The starting design was a 93-residue helical minibinder that lay with its second helix across the strands and loops of an XAC2610-related protein from Paraburkholderia.

Target sequence (possibly a single domain): MRKVTICFVAMLVFHVGGAWCDEVLIKPDISIEGRNLLVKNPKGVEQIISLDHNISLSDVTLESLTFNKFADIKVLDTEGASQKLYKVYLYRPTDGMYVYSKELSDVPCLQVDGKRKELVGACFHESACENWVERYKVTNLGKLSLVEQSGTYCDPTGQTYSYTDKFRNGKKISSTVKPSQ

Starting binder: NEEIEELEEQLEEVKEDIEEIIENIGGNESKAIKLRNIFIGNPELQTIKLKLTKLLKKTDDPEEKEILEELIISALIQEAILKKLKKEIKEQE

Predicted complex (target, then binder):
Amino acid sequence: MRKVTICFVAMLVFHVGGAWCDEVLIKPDISIEGRNLLVKNPKGVEQIISLDHNISLSDVTLESLTFNKFADIKVLDTEGASQKLYKVYLYRPTDGMYVYSKELSDVPCLQVDGKRKELVGACFHESACENWVERYKVTNLGKLSLVEQSGTYCDPTGQTYSYTDKFRNGKKISSTVKPSQ
Amino acid sequence: NEEIEELEEQLEEVKEDIEEIIENIGGNESKAIKLRNIFIGNPELQTIKLKLTKLLKKTDDPEEKEILEELIISALIQEAILKKLKKEIKEQE
């Protein structure tokens, strides 16, 4: 489904009824030749990113992983039964290159939560009632900080529980468990 | 090789976490809390297994393949331990 962007005038608009618009993401031009991702950045700098396997355009996602106006490149690399790994290339404004990020590439099922400005990963589903997710803050340079682990599980009687653990500076600062339906 | 060493270290950390779960299995915590602790440990183990499997597919060096296979077996043993701990908690009165 295509995202519909609604843009309202935000500058001198009186606060009565005004709404904000999403900024347009600055994206590279992408094409594919076999194992090669041919990238032309917004300033016209050309780059070839070589993968170890054939890729298709549907394997490529252009989104901001560091929550700025520049798109980064996320390429599907490996797919398991319930998890995916991507190769992530972060836009570096200083030279216009897309730079491999091992730290973000190591996050299984890497997704963006734009509203919370968090990265989401670790989507494991052992059974219908057992799943989990991890949430991270990210710096401009792609450094991750774990902020939340949450999920569901079942006890031996089939009762489902949900949990949420929150973290700050690498330390668990709260932990909740409650029945879920 | 450097990546293999990182994964070996990560697996060792998970093993230590599982040892802590084992040490606390007989404690006074509720069954729900004990089960959550076991469940939280499993996702890290599954992530390590995925990364090891990916590396095994890409590695041509026979010595590295043997090391990766040993690490995968070690991860499977830890997974079996977690399943046994779930069963022990179910049997607690």
């Amino acid at each position: 489904m295509r995202k519909v962007t609604i843009c309202f005038v935000a500058m001198l608009v009186f606060h009565v009824g005004g709404a904000w618009c999403d900024e347009v993401l600055i994206k590279p031009d992408i094409s594919i030749e076999g194992r090669n991702l041919l990238v032309k950045n917004p300033k016209g700098v050309e780059q070839i990113i070589s993968l170890d396997h054939n890729i298709s355009l549907s394997d490529v996602t252009l989104e901001s992983l560091t929550f700025n106006k520049f798109a980064d490149i996320k390429v599907l690399d490996t797919e398991g039964a319930s998890q995916k790994l991507y190769k992530v290339y972060l836009y570096r404004p200083t030279d216009g290159m897309y730079v491999y990020s091992k730290e973000l590439s190591d996050v299984p099922c890497l997704q963006v939560d734009g509203k919370r400005k968090e990265l989401v990963g670790a989507c494991f589903h052992e059974s219908a009632c057992e799943n989990w997710v991890e949430r991270y803050k990210v710096t401009n340079l792609g450094k991750l900080s774990l902020v939340e682990q949450s999920g569901t599980y079942c006890d031996p009687t089939g009762q489902t529980y949900s949990y949420t653990d929150k973290f700050r500076n690498g330390k668990k600062i709260s932990s909740t468990v409650k029945p879920s339906q | 090789n450097e990546e293999i060493e990182e994964l070996e270290e990560q697996l060792e950390e998970v093993k230590e976490d599982i040892e802590e779960i084992i040490e606390n299995i007989g404690g006074n915590e509720s069954k729900a809390i004990k089960l959550r602790n076991i469940f939280i440990g499993n996702p890290e183990l599954q992530t390590i297994k995925l990364k090891l499997t990916k590396l095994l597919k890409k590695t041509d060096d026979p010595e590295e393949k043997e090391i990766l296979e040993e690490l995968i077996i070690s991860a499977l043993i830890q997974e079996a331990i977690l399943k046994k701990l779930k069963k022990e908690i179910k049997e607690q009165e």

Binder Leu35, Arg36, Phe39, Ile40 and Pro43 covered an aromatic patch formed by target Trp132, Tyr153 and Tyr163. Farther along the helix, binder Lys54 and Lys58 paired with target Asp77 and Asp52, while the first and third helices added flanking contacts. All structures and binding changes described here were computed from models of the interface, not measured.

Round 1 tested N42V, replacing an asparagine that rested against target Phe124 and hydrogen-bonded to Glu126. Predicted binding was reduced, so the starting design remained the baseline, the best design so far. The variant could not be placed reliably, but valine cannot form that hydrogen bond and is less suited to helices, and either may have mattered.

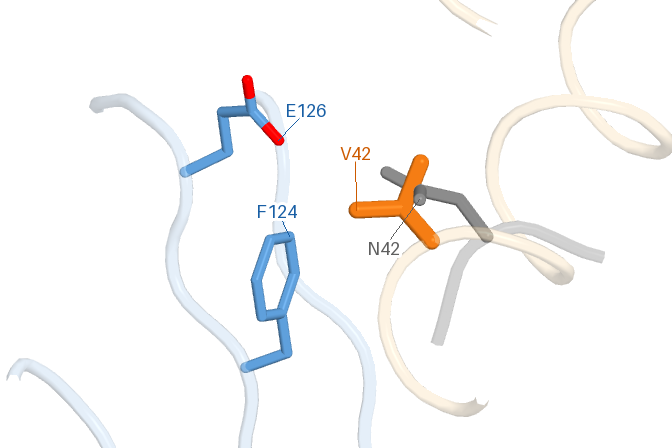
N42V near target Phe124 and Glu126, with the old side chain gray, the new one orange and target residues blue. In every panel, a dashed line is a polar contact in that particular model; a bond that most other predictions lack is treated as absent in the text.

In round 2, L35Y altered a leucine lying against target Tyr153 and Asp155. The modelled interaction got stronger, and the substitution was kept. Tyr35 retained both neighbours and reached target Pro156, suggesting that the larger ring covered this surface better, although binder Lys86 lost its salt bridge to target Glu126.

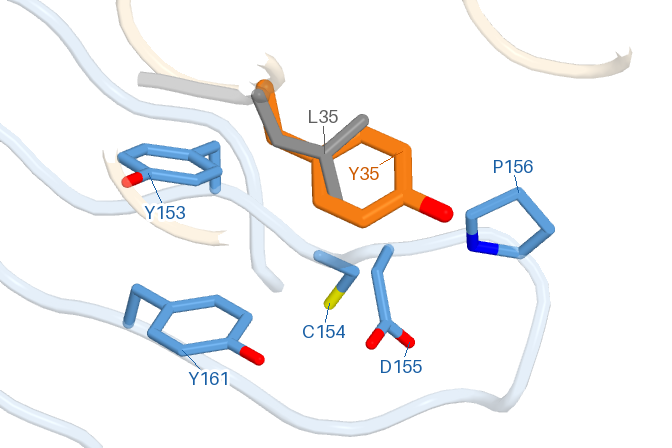
L35Y beside target Tyr153, Asp155 and Pro156.

Round 3 combined F39K+P43M. Binder Phe39 sat among target Glu130, Asn131, Trp132, Tyr153 and Tyr163, and binder Pro43 also touched Trp132. The pair was discarded after a large predicted loss. No dependable binding geometry emerged. Exchanging a ring for a charge amid aromatic residues was a plausible cause, though neither substitution was tested alone.

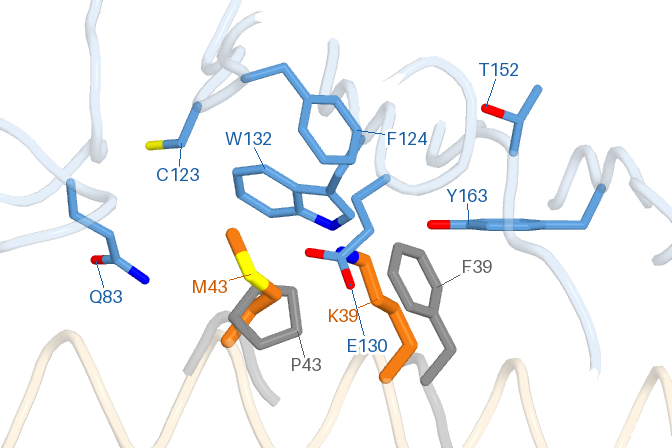
F39K+P43M with target Glu130, Trp132 and Tyr163.

Round 4 changed the same phenylalanine, in the same aromatic surroundings, through F39W. Predicted affinity fell, and Phe39 stayed. Tryptophan added contacts with target Phe124 and Glu126 and a hydrogen bond to the Asn131 backbone, while binder Lys54 lost a salt bridge to target Asp52. The local contacts did not explain the result, though the bulkier ring may have shifted the helix.

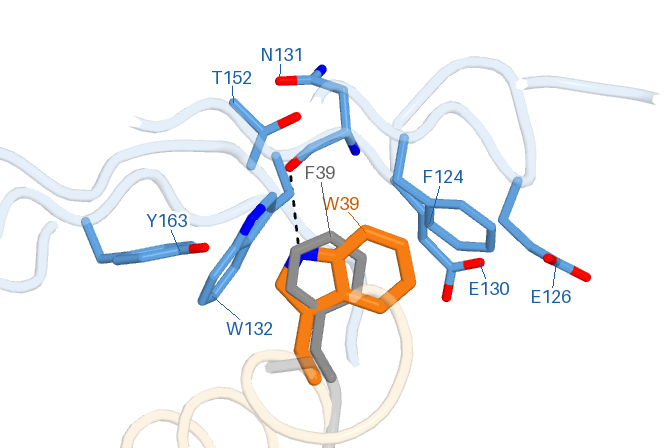
F39W among target Phe124, Glu126, Asn131 and Trp132.

Q46S, in round 5, shortened a glutamine that only grazed target Gln83. Predicted binding was sharply reduced, and the glutamine was retained. The variant had no trustworthy placement, and so slight an original contact left the size of the loss unexplained.

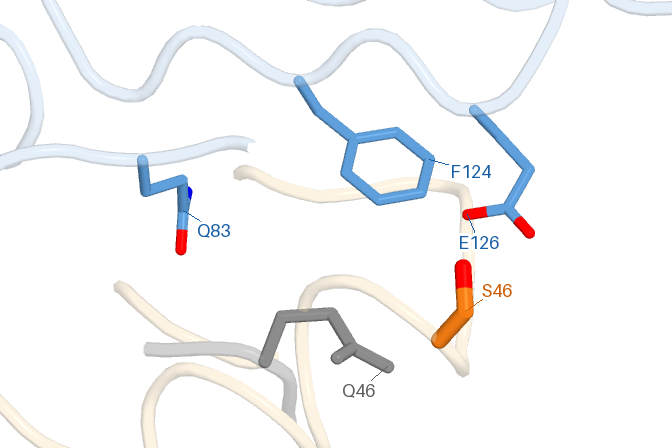
Q46S laid onto the baseline pose, near target Gln83, Phe124 and Glu126.

Round 6 tried Y35F, removing the hydroxyl from the ring that met target Tyr153, Asp155 and Pro156. This was predicted to weaken binding and was dropped. Phenylalanine touched the same residues, so the hydroxyl appeared to matter in a way the contacts did not reveal.

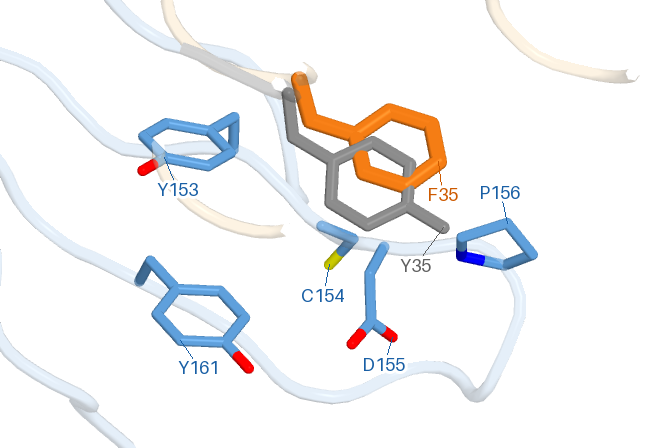
Y35F against target Tyr153, Asp155 and Pro156.

In round 7, K86G removed a third-helix side chain that formed a salt bridge with target Glu130 and leaned on Pro156. The modelled interaction got weaker, and the baseline stood. Glycine scarcely reached Pro156, so lost packing or a more flexible helix may have been responsible, perhaps along with the missing bridge.

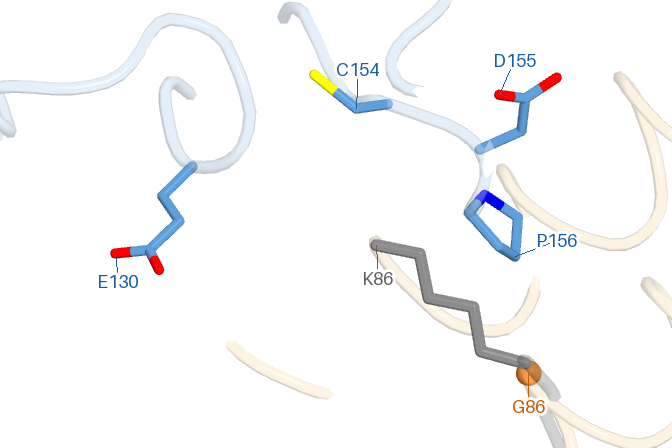
K86G near target Glu130 and Pro156.

Round 8 introduced R36K+P43K. The arginine had contacted target Tyr153, Tyr163 and Val177 and paired with Asp165, while the proline had rested on target Trp132. Predicted affinity rose markedly, and both substitutions entered the baseline. Lys36 kept the tyrosine contacts and the salt bridge, left Val177, and hydrogen-bonded to target Ser175, albeit near the like charge of Lys172. Lys43 stayed against Trp132 and added a salt bridge to target Glu134. Elsewhere, binder Phe39 lost touch with target Asn131, and binder Lys86 lost its bridge to target Glu130. Lysine may have suited both sites by laying its hydrocarbon stem along a ring and offering its charge to an acid, but neither substitution could be credited separately.

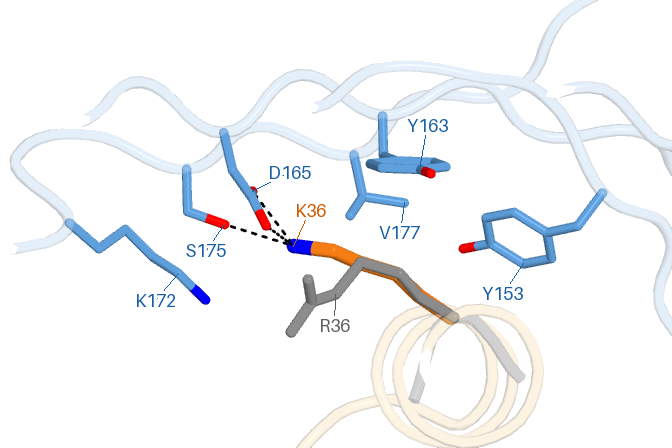
R36K among target Tyr153, Tyr163, Asp165, Lys172 and Ser175.

Round 9 examined K58R, at a lysine that by then had no salt bridge and lay near the positive charge of target Lys87. Predicted binding was improved, and the arginine was carried forward. Though still near Lys87, it touched target Asp52 and His53, formed salt bridges with Asp52 and Asp77, and hydrogen-bonded to the Asp77 backbone. Its broad guanidinium group probably spanned the acids better than lysine's single amine could.

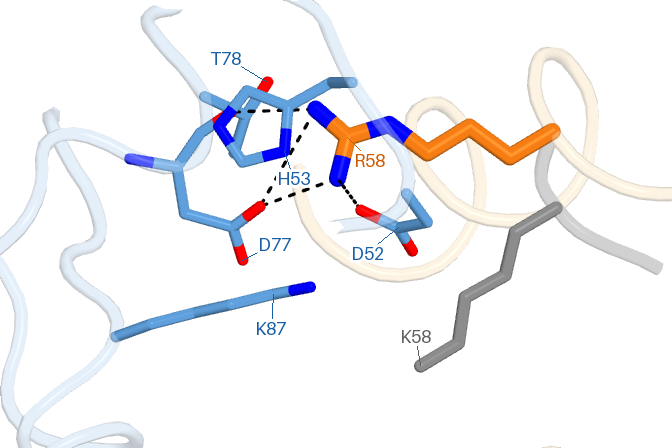
K58R with target Asp52, His53, Asp77 and Lys87.

In round 10, F39H replaced the ring nestled against target Glu130, Trp132, Tyr153 and Tyr163. Predicted binding was essentially unchanged, so Phe39 remained. Histidine gave up Trp132, and binder Ile40 parted from target Tyr163, but a new hydrogen bond to the target Asn131 backbone may have compensated.

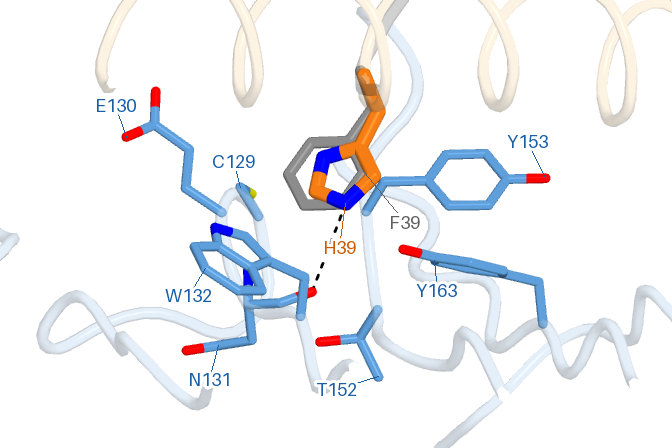
F39H among target Glu130, Asn131, Trp132, Tyr153 and Tyr163.

Round 11 made E6D in the first helix, where the glutamate paired with target Lys102. Predicted affinity held about level, and the substitution was not adopted. Aspartate preserved the salt bridge, which apparently sufficed despite the nearby negative charge of target Asp106.

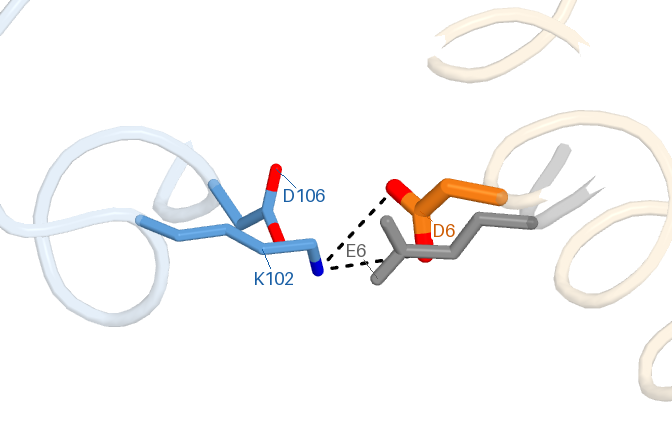
E6D beside target Lys102 and Asp106.

L50F, in round 12, enlarged a leucine touching target Thr78, Gln83 and Leu85. There was no clear predicted gain or loss, and leucine was kept. The ring additionally reached target Glu79, Gly80 and Lys84, while binder Lys51 traded its salt bridge with target Asp106 for a hydrogen bond to that residue's backbone. The site seemed to accommodate extra bulk without rewarding it.

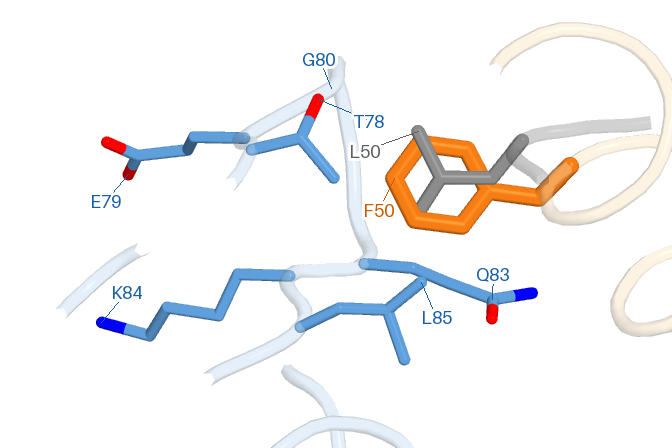
L50F against target Thr78, Glu79, Gly80, Gln83, Lys84 and Leu85.

Round 13 tested K43W, at the lysine that lay on target Trp132 and paired with Glu134. The modelled interaction was about as strong as before, and Lys43 stayed. Tryptophan contacted target Ser82, Gln83, Cys123 and Trp132, with a backbone hydrogen bond to Gln83, while binder Thr47 left target Pro108. Broader packing probably made up for the lost salt bridge.

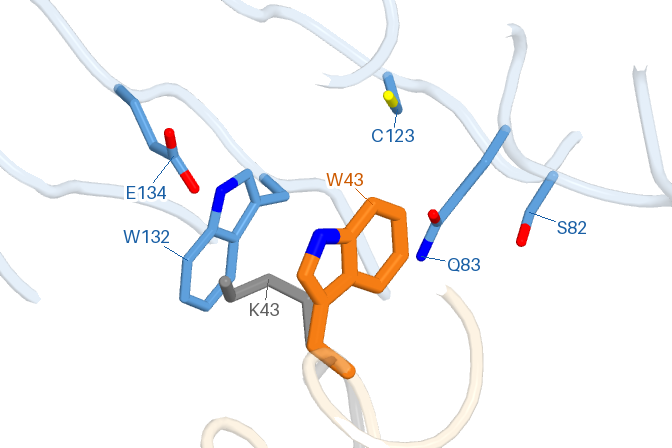
K43W near target Ser82, Gln83, Cys123, Trp132 and Glu134.

Round 14 combined A32G+K36R. The alanine touched target Tyr161 and hydrogen-bonded through its backbone to Tyr153, and the lysine engaged target Tyr153, Tyr163, Asp165 and Ser175. The result was a predicted loss, and neither substitution was retained. Gly32 kept the hydrogen bond but lost Tyr161, whereas Arg36 kept the lysine's partners and, along with binder Ile33, reached target Val177. The missing methyl group and glycine's flexibility offered one explanation, but a cost from arginine could not be excluded.

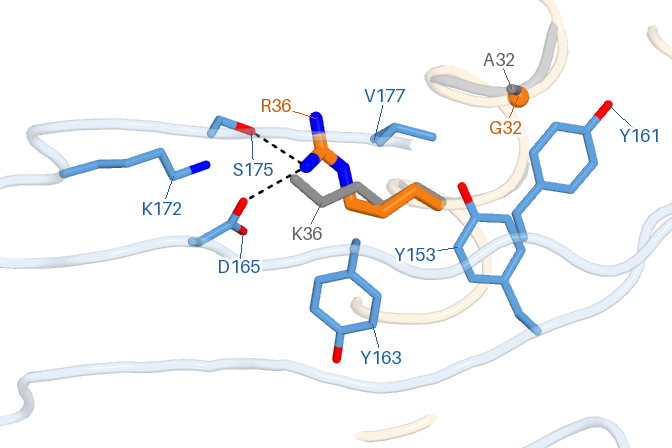
A32G+K36R with target Tyr153, Tyr161, Tyr163, Asp165 and Val177.

In round 15, K86D reversed the charge of a lysine that now touched only target Pro156. Predicted binding was effectively unchanged, and the baseline stood. Aspartate maintained that contact, although binder Lys90 lost its own with the same proline. Charge therefore seemed unimportant here in this baseline.

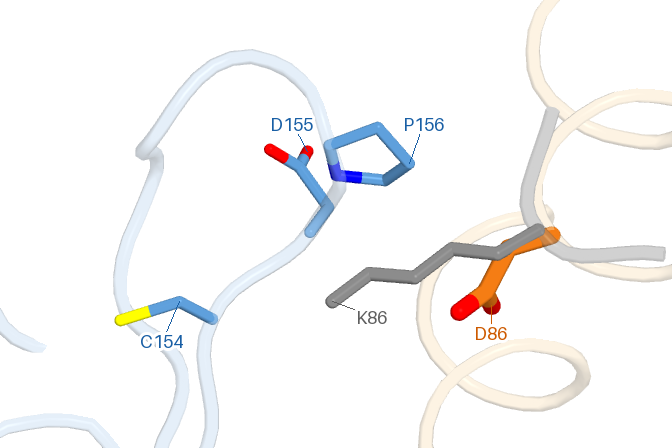
K86D near target Cys154, Asp155 and Pro156.

Round 16 tried K86R at the same lysine beside target Pro156. Predicted affinity barely moved, and lysine was retained. Arginine lay against target Asp155 and Pro156 and hydrogen-bonded to the backbones of Cys154 and Asp155, bonds that may merely have replaced those with water.

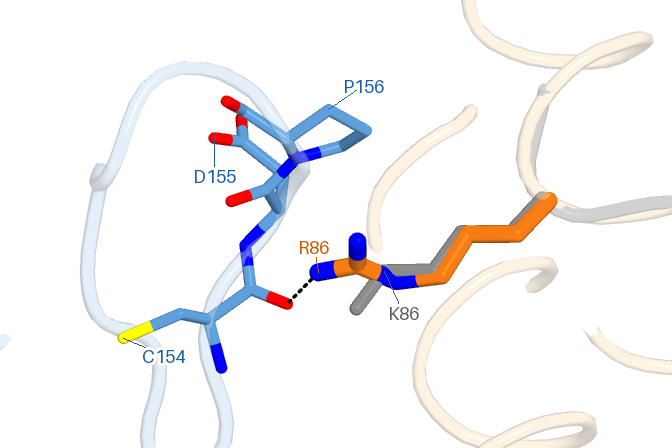
K86R beside target Cys154, Asp155 and Pro156.

The best design overall carried L35Y+R36K+P43K+K58R, with a confidently modelled interface and a large predicted gain over the start.

Final binder: NEEIEELEEQLEEVKEDIEEIIENIGGNESKAIKYKNIFIGNKELQTIKLKLTKLLKRTDDPEEKEILEELIISALIQEAILKKLKKEIKEQE

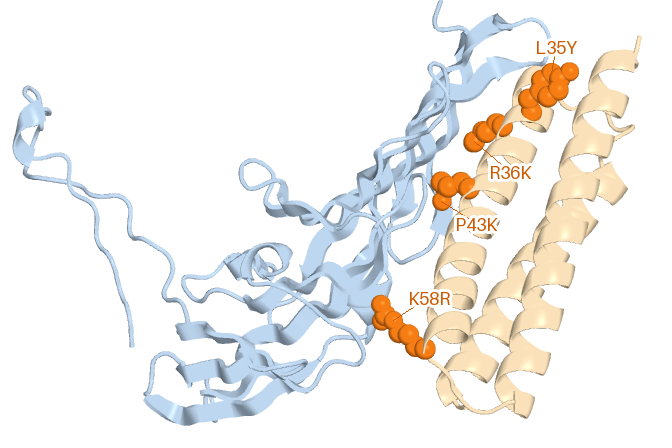
The final complex, with the target pale blue, the binder pale orange and the side chains that differ from the start as orange spheres.

For this target, the predictions favored a binder whose second helix combined aromatic packing with positive charges placed beside the target's acids. They preferred tyrosine at binder position 35, against target Tyr153 and Pro156, and a modest ring, phenylalanine or histidine, at binder position 39. Lysines at binder positions 36 and 43 were favored as a pair, facing target Asp165 and Glu134, although tryptophan served about equally at 43. Arginine was preferred at binder position 58, between target Asp52 and Asp77. The binder tolerated either acid at position 6, leucine or phenylalanine at 50, and either charge at 86.

The predictions argued against valine at binder position 42, serine at 46, tryptophan at 39 and glycine at 86, and against the pairs F39K+P43M and A32G+K36R. Added contacts alone did not ensure a predicted gain, and a residue that hardly met the target was not necessarily free to change.